The target was the small subunit of exodeoxyribonuclease VII from Gammaproteobacteria.

Target sequence: MSRDTYEANIAFIEQTVKRLERNEVSIDELETLAREFADARKFCADRLTRIESVVQATLGAEEDQSGERT

Starting nanobody sequence: ELQLVESGGGLVQAGGSLTVSCAASGRTSGISDMGWSRQAPGKERELVAGIQSDGSTEYADSVKGRFTISRDNAKNTLYLQMNSLKPEDTAMYYCAALQLTRYPTGDPSLTLYWGQGTQVTVSG

The two are predicted to dock like this:
Amino acid sequence: MSRDTYEANIAFIEQTVKRLERNEVSIDELETLAREFADARKFCADRLTRIESVVQATLGAEEDQSGERT
Amino acid sequence: ELQLVESGGGLVQAGGSLTVSCAASGRTSGISDMGWSRQAPGKERELVAGIQSDGSTEYADSVKGRFTISRDNAKNTLYLQMNSLKPEDTAMYYCAALQLTRYPTGDPSLTLYWGQGTQVTVSG
Repeated sequence: MSRDTYEANIAFIEQTVKRLERNEVSIDELETLAREFADARKFCADRLTRIESVVQATLGAEEDQSGERT
Repeated sequence: ELQLVESGGGLVQAGGSLTVSCAASGRTSGISDMGWSRQAPGKERELVAGIQSDGSTEYADSVKGRFTISRDNAKNTLYLQMNSLKPEDTAMYYCAALQLTRYPTGDPSLTLYWGQGTQVTVSG
């Protein structure tokens, strides 16, 4: 929701790991934090899948125009 | 997989004491925070006490001064000592553990595990 980009979700994941290592997470946060962490991981995985699709389409178009086909 | 098993529940008279335990087994590395929650019939689950890996503790106001949370990291066991028990403490007591692990790729995974619960019943 406030994390609308790949970079924001990665930053949230990294910050959460640091907070856990520093004992900065209270018992009140545990369920919400676990859920938001899973959401951030899913967002990043979905984004990479979309980037892979765009890259494959772009590479396919470039290969068609390269002149290595004859 | 991390497994949590509670034990030590039972029937106790008001004013009495009881200790419940939670044994963690399986893949136990990466456990950071642990805690106890409870749920009485017809009520929402409520947090009772929590303990961080550095030993820092938190308690619900309803149990402060009566309950003590502790953990034995060598045994991967969480404890809740309950003193001066009241009938309103009657509930199913659940252990929870937050675990941070990494895939072989290095990517972190954060999972909250719950036990099956142990019944504490305070009569009288």

All structures and binding changes were computed by a predictive model, not measured.

The mutation P108V was predicted to be about neutral for binding, relative to the starting design. In the binder's CDR3, Pro108 (numbered sequentially along the chain) had rested against the target's Ile13, Val17 and Phe37. Valine kept Phe37 and a backbone hydrogen bond to target Arg41. New salt bridges, from binder Arg102 and Asp107 to target Glu21 and Arg41 respectively, may have offset the lost packing. The starting nanobody remained the best design so far.

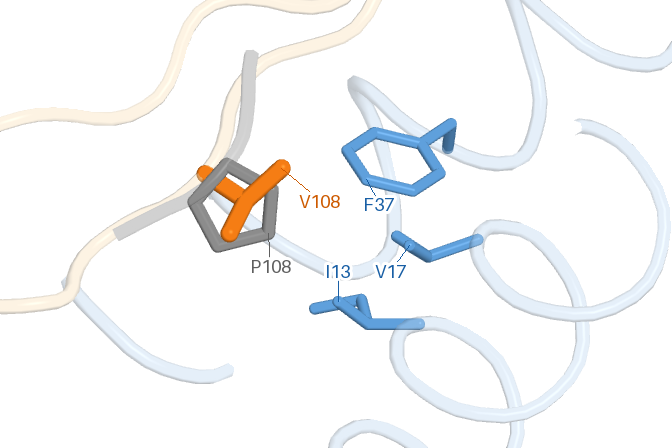
P108V, with the old side chain in gray, the new one in orange and the target's Ile13, Val17 and Phe37 in blue. Throughout, dashed lines are the polar contacts of just the one model drawn; a bond that most other predictions lack is treated as absent in the text.

E58K appeared to leave predicted affinity lower. Glu58 in CDR2 had lain against the target's Ser26 and Ile27, hydrogen bonding to the backbone of Ile27. The mutant could not be placed reliably, but lysine cannot accept a bond from a backbone amide, which may explain the loss.

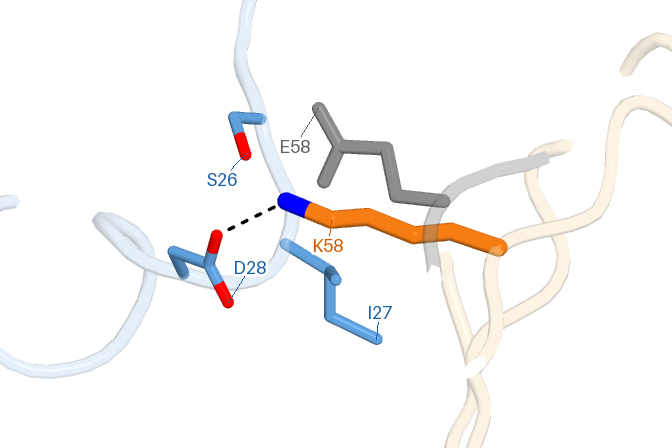
E58K beside the target's Ser26, Ile27 and Asp28.

Following D33V, L110E and L112Y, the modelled complex was far less stable. Asp33 in CDR1 had touched target Leu30, while in CDR3 Leu110 had covered target Leu20 and Phe37, and Leu112 had met target Leu30 and Glu31. No dependable arrangement emerged. Burying a charge at position 110 was a plausible cost, though the three effects could not be separated.

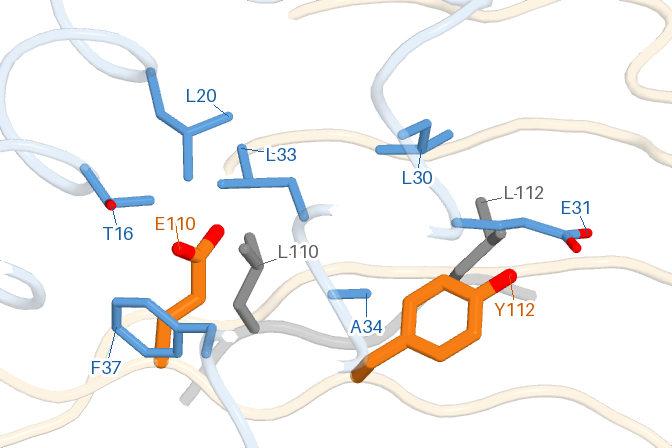
L110E and L112Y with the target's Leu20, Leu30, Glu31 and Phe37.

Together, Y103F, P108H and L110D were predicted to be strongly detrimental to binding. All lay in CDR3, where Tyr103 had leaned on target Arg41, and Pro108 and Leu110 had shared target Phe37. The new contacts were uncertain. An acid again replaced a leucine that faced nonpolar side chains, making L110D a suspect without clearing the other two.

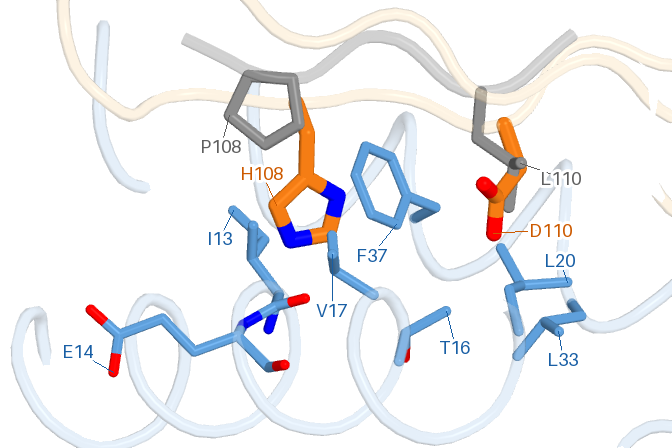
P108H and L110D laid onto the earlier design's pose, near the target's Ile13, Val17, Leu20 and Phe37.

The combination of S53Q, E58N and P108L seemed to leave computed affinity much lower. In CDR2, Ser53 had hydrogen bonded to target Asn23, and Glu58 to the backbone of target Ile27. Changing their lengths may have spoiled both bonds, and leucine may have reshaped CDR3, but no trustworthy structure was available to tell.

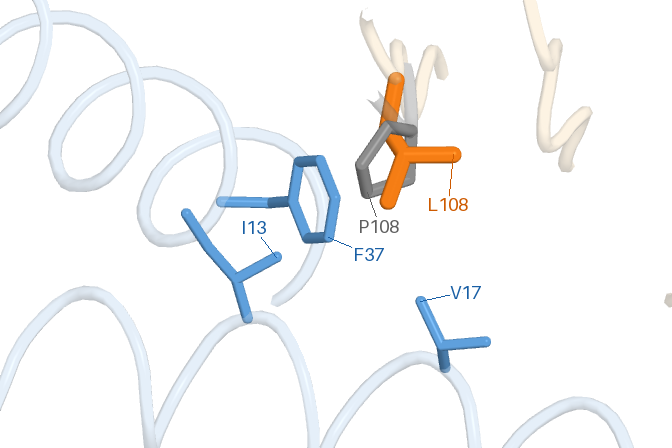
P108L with the target's Ile13, Val17 and Phe37.

After R102I and Y103W, the complex was predicted to be less stable. In CDR3, Arg102 had only grazed the target's Val17 and Glu21, while Tyr103 had met its Arg41. The mutant's position was unresolved, so lost attraction to Glu21 and crowding by tryptophan both remained possible.

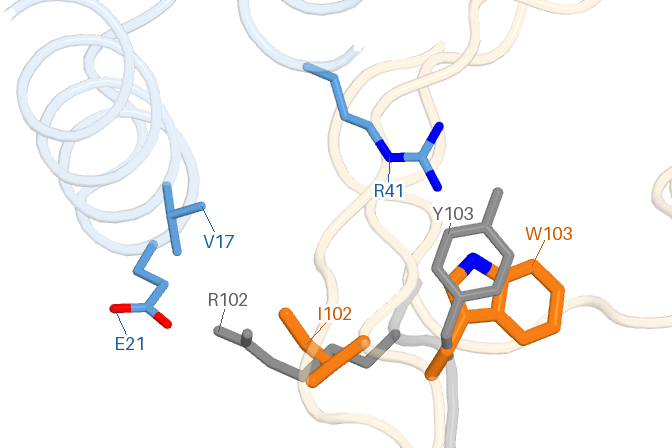
R102I and Y103W with the target's Val17, Glu21 and Arg41.

The mutant carrying D33R, D54R and Y103F was expected to bind less well than the best design so far. The original residues had contacted the target's Leu30, Asn23 and Arg41, respectively, and their replacements could not be located with confidence. Two long, positive side chains may have fitted poorly where short acids had sat.

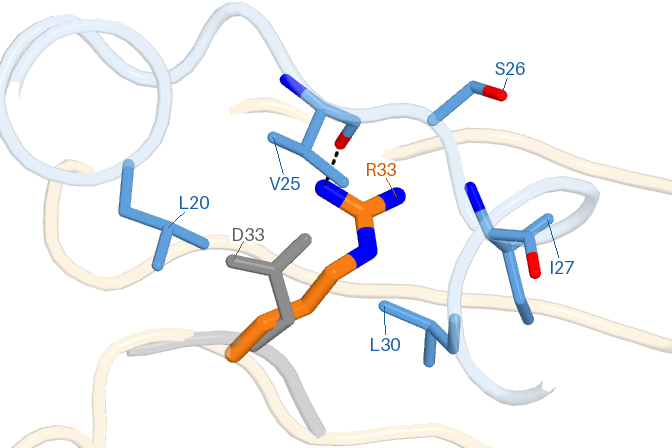
D33R near the target's Leu20, Val25, Ile27 and Leu30.

On its own, L110V appeared to lower the predicted affinity. Leu110 had reached the target's Leu20 and Phe37, and the valine mutant found no clear binding position. Valine is also hydrophobic, but shorter and branched closer to the backbone. Alongside the two acidic replacements, this suggested that the site needed reach as well as nonpolar character.

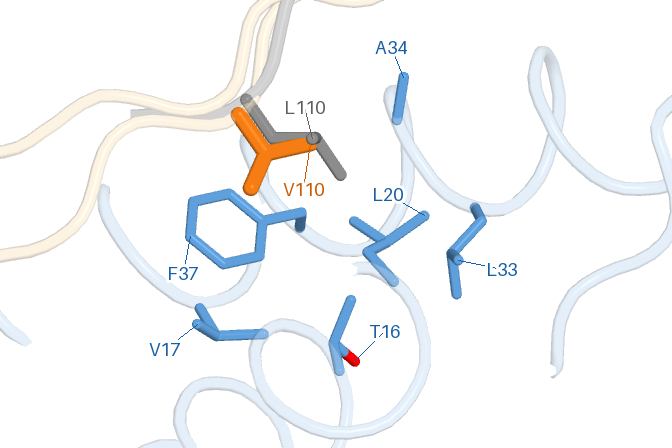
L110V among the target's Leu20, Leu33 and Phe37.

With R102P, the modelled complex became less stable. Arginine's faint contacts with target Val17 and Glu21 disappeared, and proline made no lasting ones. Binder Tyr103 also lost target Arg41, and binder Pro108 lost Val17, suggesting that proline's restricted backbone had disturbed more of CDR3.

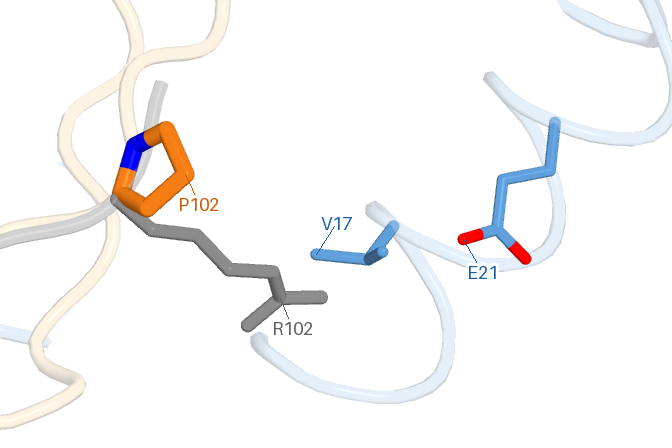
R102P beside the target's Val17 and Glu21.

D54Y was predicted to be detrimental to binding. Aspartate and tyrosine at this CDR2 position both lay against target Asn23, so the ring gained no new partner. The contacts did not explain the decline.

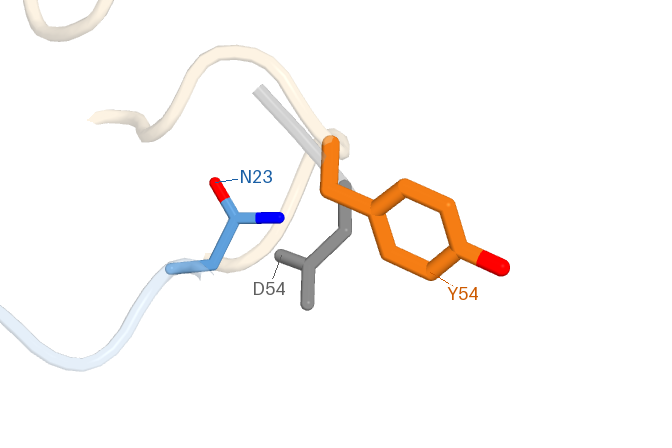
D54Y beside the target's Asn23.

L98W seemed to leave modelled affinity far lower. Leu98 in CDR3 had nestled against the target's Leu20 and Leu30, and with tryptophan no convincing complex formed. The large, rigid indole was probably too bulky for that space, despite its hydrophobicity.

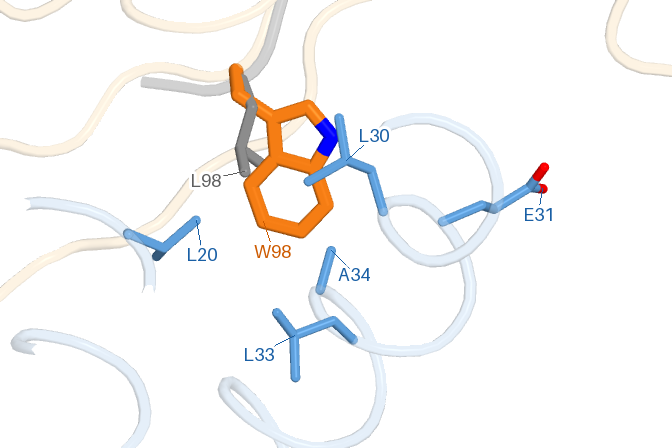
L98W with the target's Leu20, Leu30 and Leu33.

Following Q52N, D54N and E58K, all in CDR2, the computed complex was less stable. Asn52 and Asn54 still touched target Asn23, but the hydrogen bonds from Gln52 to the target backbone at Asn23 and Val25 were gone. Lys58 exchanged the hold on target Ser26 and Ile27 for a salt bridge to target Asp28, and framework Arg45 paired with target Glu31. These bridges apparently did not repay the losses, consistent with E58K alone.

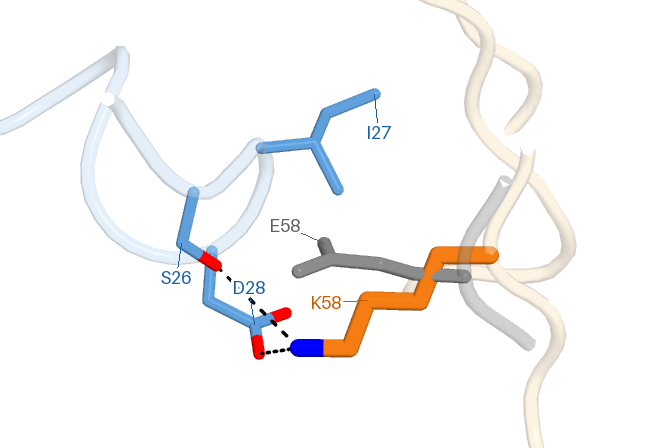
E58K with the target's Ser26, Ile27 and Asp28.

The pair S29F and Q52N was predicted to be roughly neutral for binding. Neither serine nor phenylalanine at CDR1 position 29 steadily engaged the target. Asn52 again touched target Asn23 without glutamine's backbone bonds, which suggested that those bonds were dispensable. No mutation had yet been carried forward.

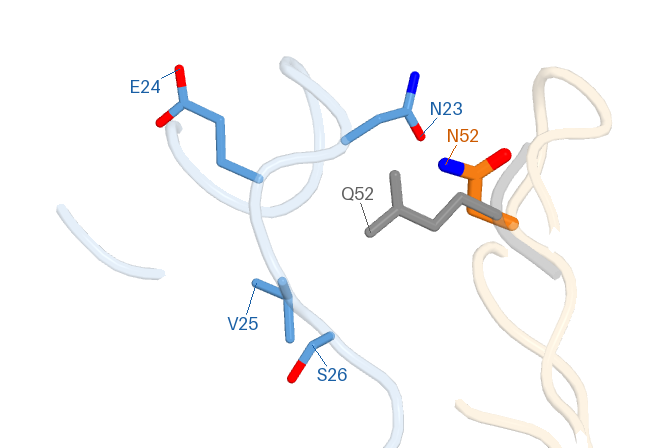
Q52N beside the target's Asn23, Glu24, Val25 and Ser26.

S109E appeared to leave predicted affinity higher. Ser109 in CDR3 had hydrogen bonded to target Arg41, whereas glutamate only brushed Arg41 and nearby Phe37. Attraction between opposite charges may have helped, although the direct contacts did not account for the gain. This mutant became the best design so far.

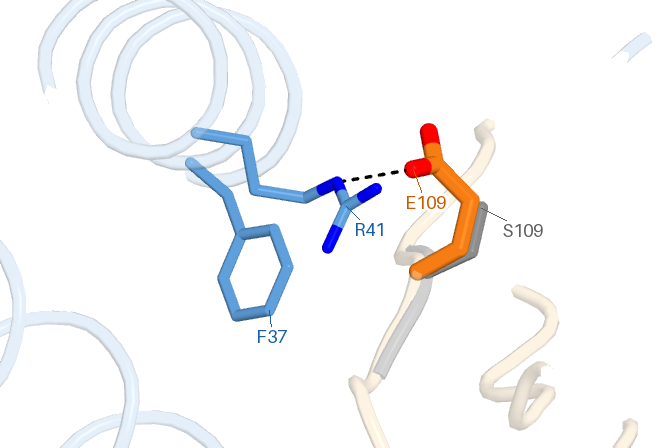
S109E with the target's Phe37 and Arg41.

Once S32R, D33E and G35S were added in CDR1, the modelled complex was more stable. Ser32 had scarcely reached target Leu20, but Arg32 lay against it and hydrogen bonded to the target backbone at Leu20 and Glu21. Glu33 kept aspartate's contact with target Leu30 and added Val25. Position 35 traded a marginal contact with target Ile27 for one with Leu30. Longer side chains plausibly closed a gap, though none was tested alone. All three mutations were kept.

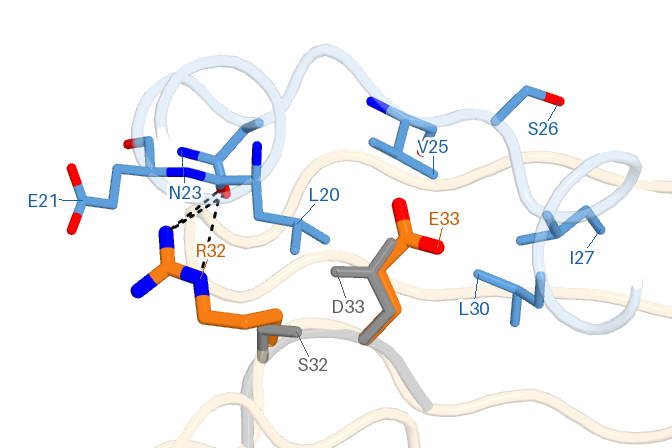
S32R and D33E with the target's Leu20, Glu21, Val25 and Leu30.

Relative to the best design so far, Q52R with P108R was predicted to benefit binding. Arg52, like the glutamine before it, touched target Asn23 and bonded to the backbone of Val25. Arg108 gave up proline's contacts with target Ile13 and Val17, retained those with Phe37 and Arg41, and formed a salt bridge to target Glu14. Elsewhere, binder Asp107 and Glu109 engaged Arg41 and binder Ser53 gained a backbone bond to Asn23, while binder Arg32 lost its bond to target Glu21. The new charge pairs offered a likely explanation, but neither mutation could be credited alone. Both were carried forward.

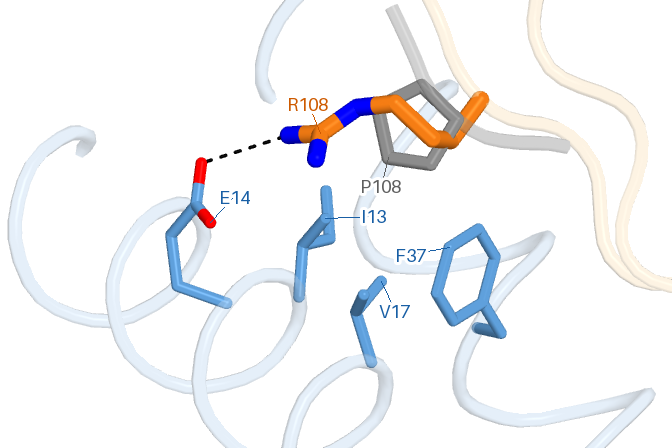
P108R with the target's Ile13, Glu14, Val17 and Phe37.

The best design overall thus combined S32R, D33E, G35S, Q52R, P108R and S109E. Its interface was modelled with confidence, and its predicted binding was far better than that of the starting nanobody.

Final sequence: ELQLVESGGGLVQAGGSLTVSCAASGRTSGIREMSWSRQAPGKERELVAGIRSDGSTEYADSVKGRFTISRDNAKNTLYLQMNSLKPEDTAMYYCAALQLTRYPTGDRELTLYWGQGTQVTVSG

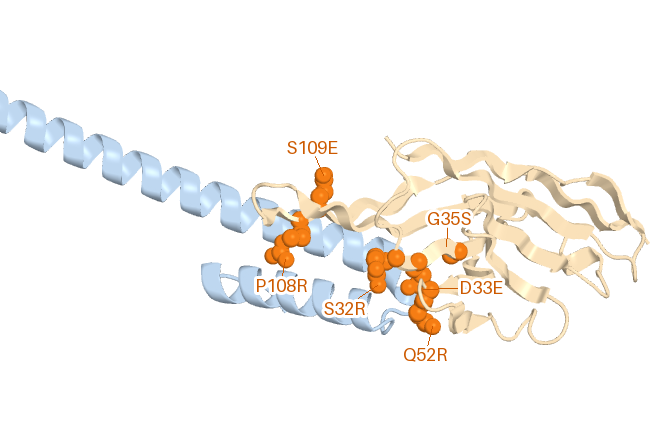
The whole final complex, with the target in pale blue, the binder in pale orange and side chains that differ from the start as orange spheres.

Against this target, the predictions favored well-fitted aliphatic side chains on the helical surface: binder Leu110 on target Leu20, Leu33 and Phe37, binder Leu112 on Leu30, binder Leu100 on Val17, and framework Leu47 on Ile27. Along the target's stretch from Leu20 to Ile27, they favored hydrogen bonding partners, supplied by the binder's Arg32, Arg52, Ser53, Asp54 and Glu58. Complementary charges completed the interface, with binder Arg108, Arg102 and Arg45 facing target Glu14, Glu21 and Glu31, and binder Asp107 and Glu109 facing target Arg41.

Single mutations argued against tryptophan at binder position 98, valine at 110, proline at 102, tyrosine at 54 and lysine at 58. Acids at 110 also looked best avoided, although that evidence came only from combined mutations.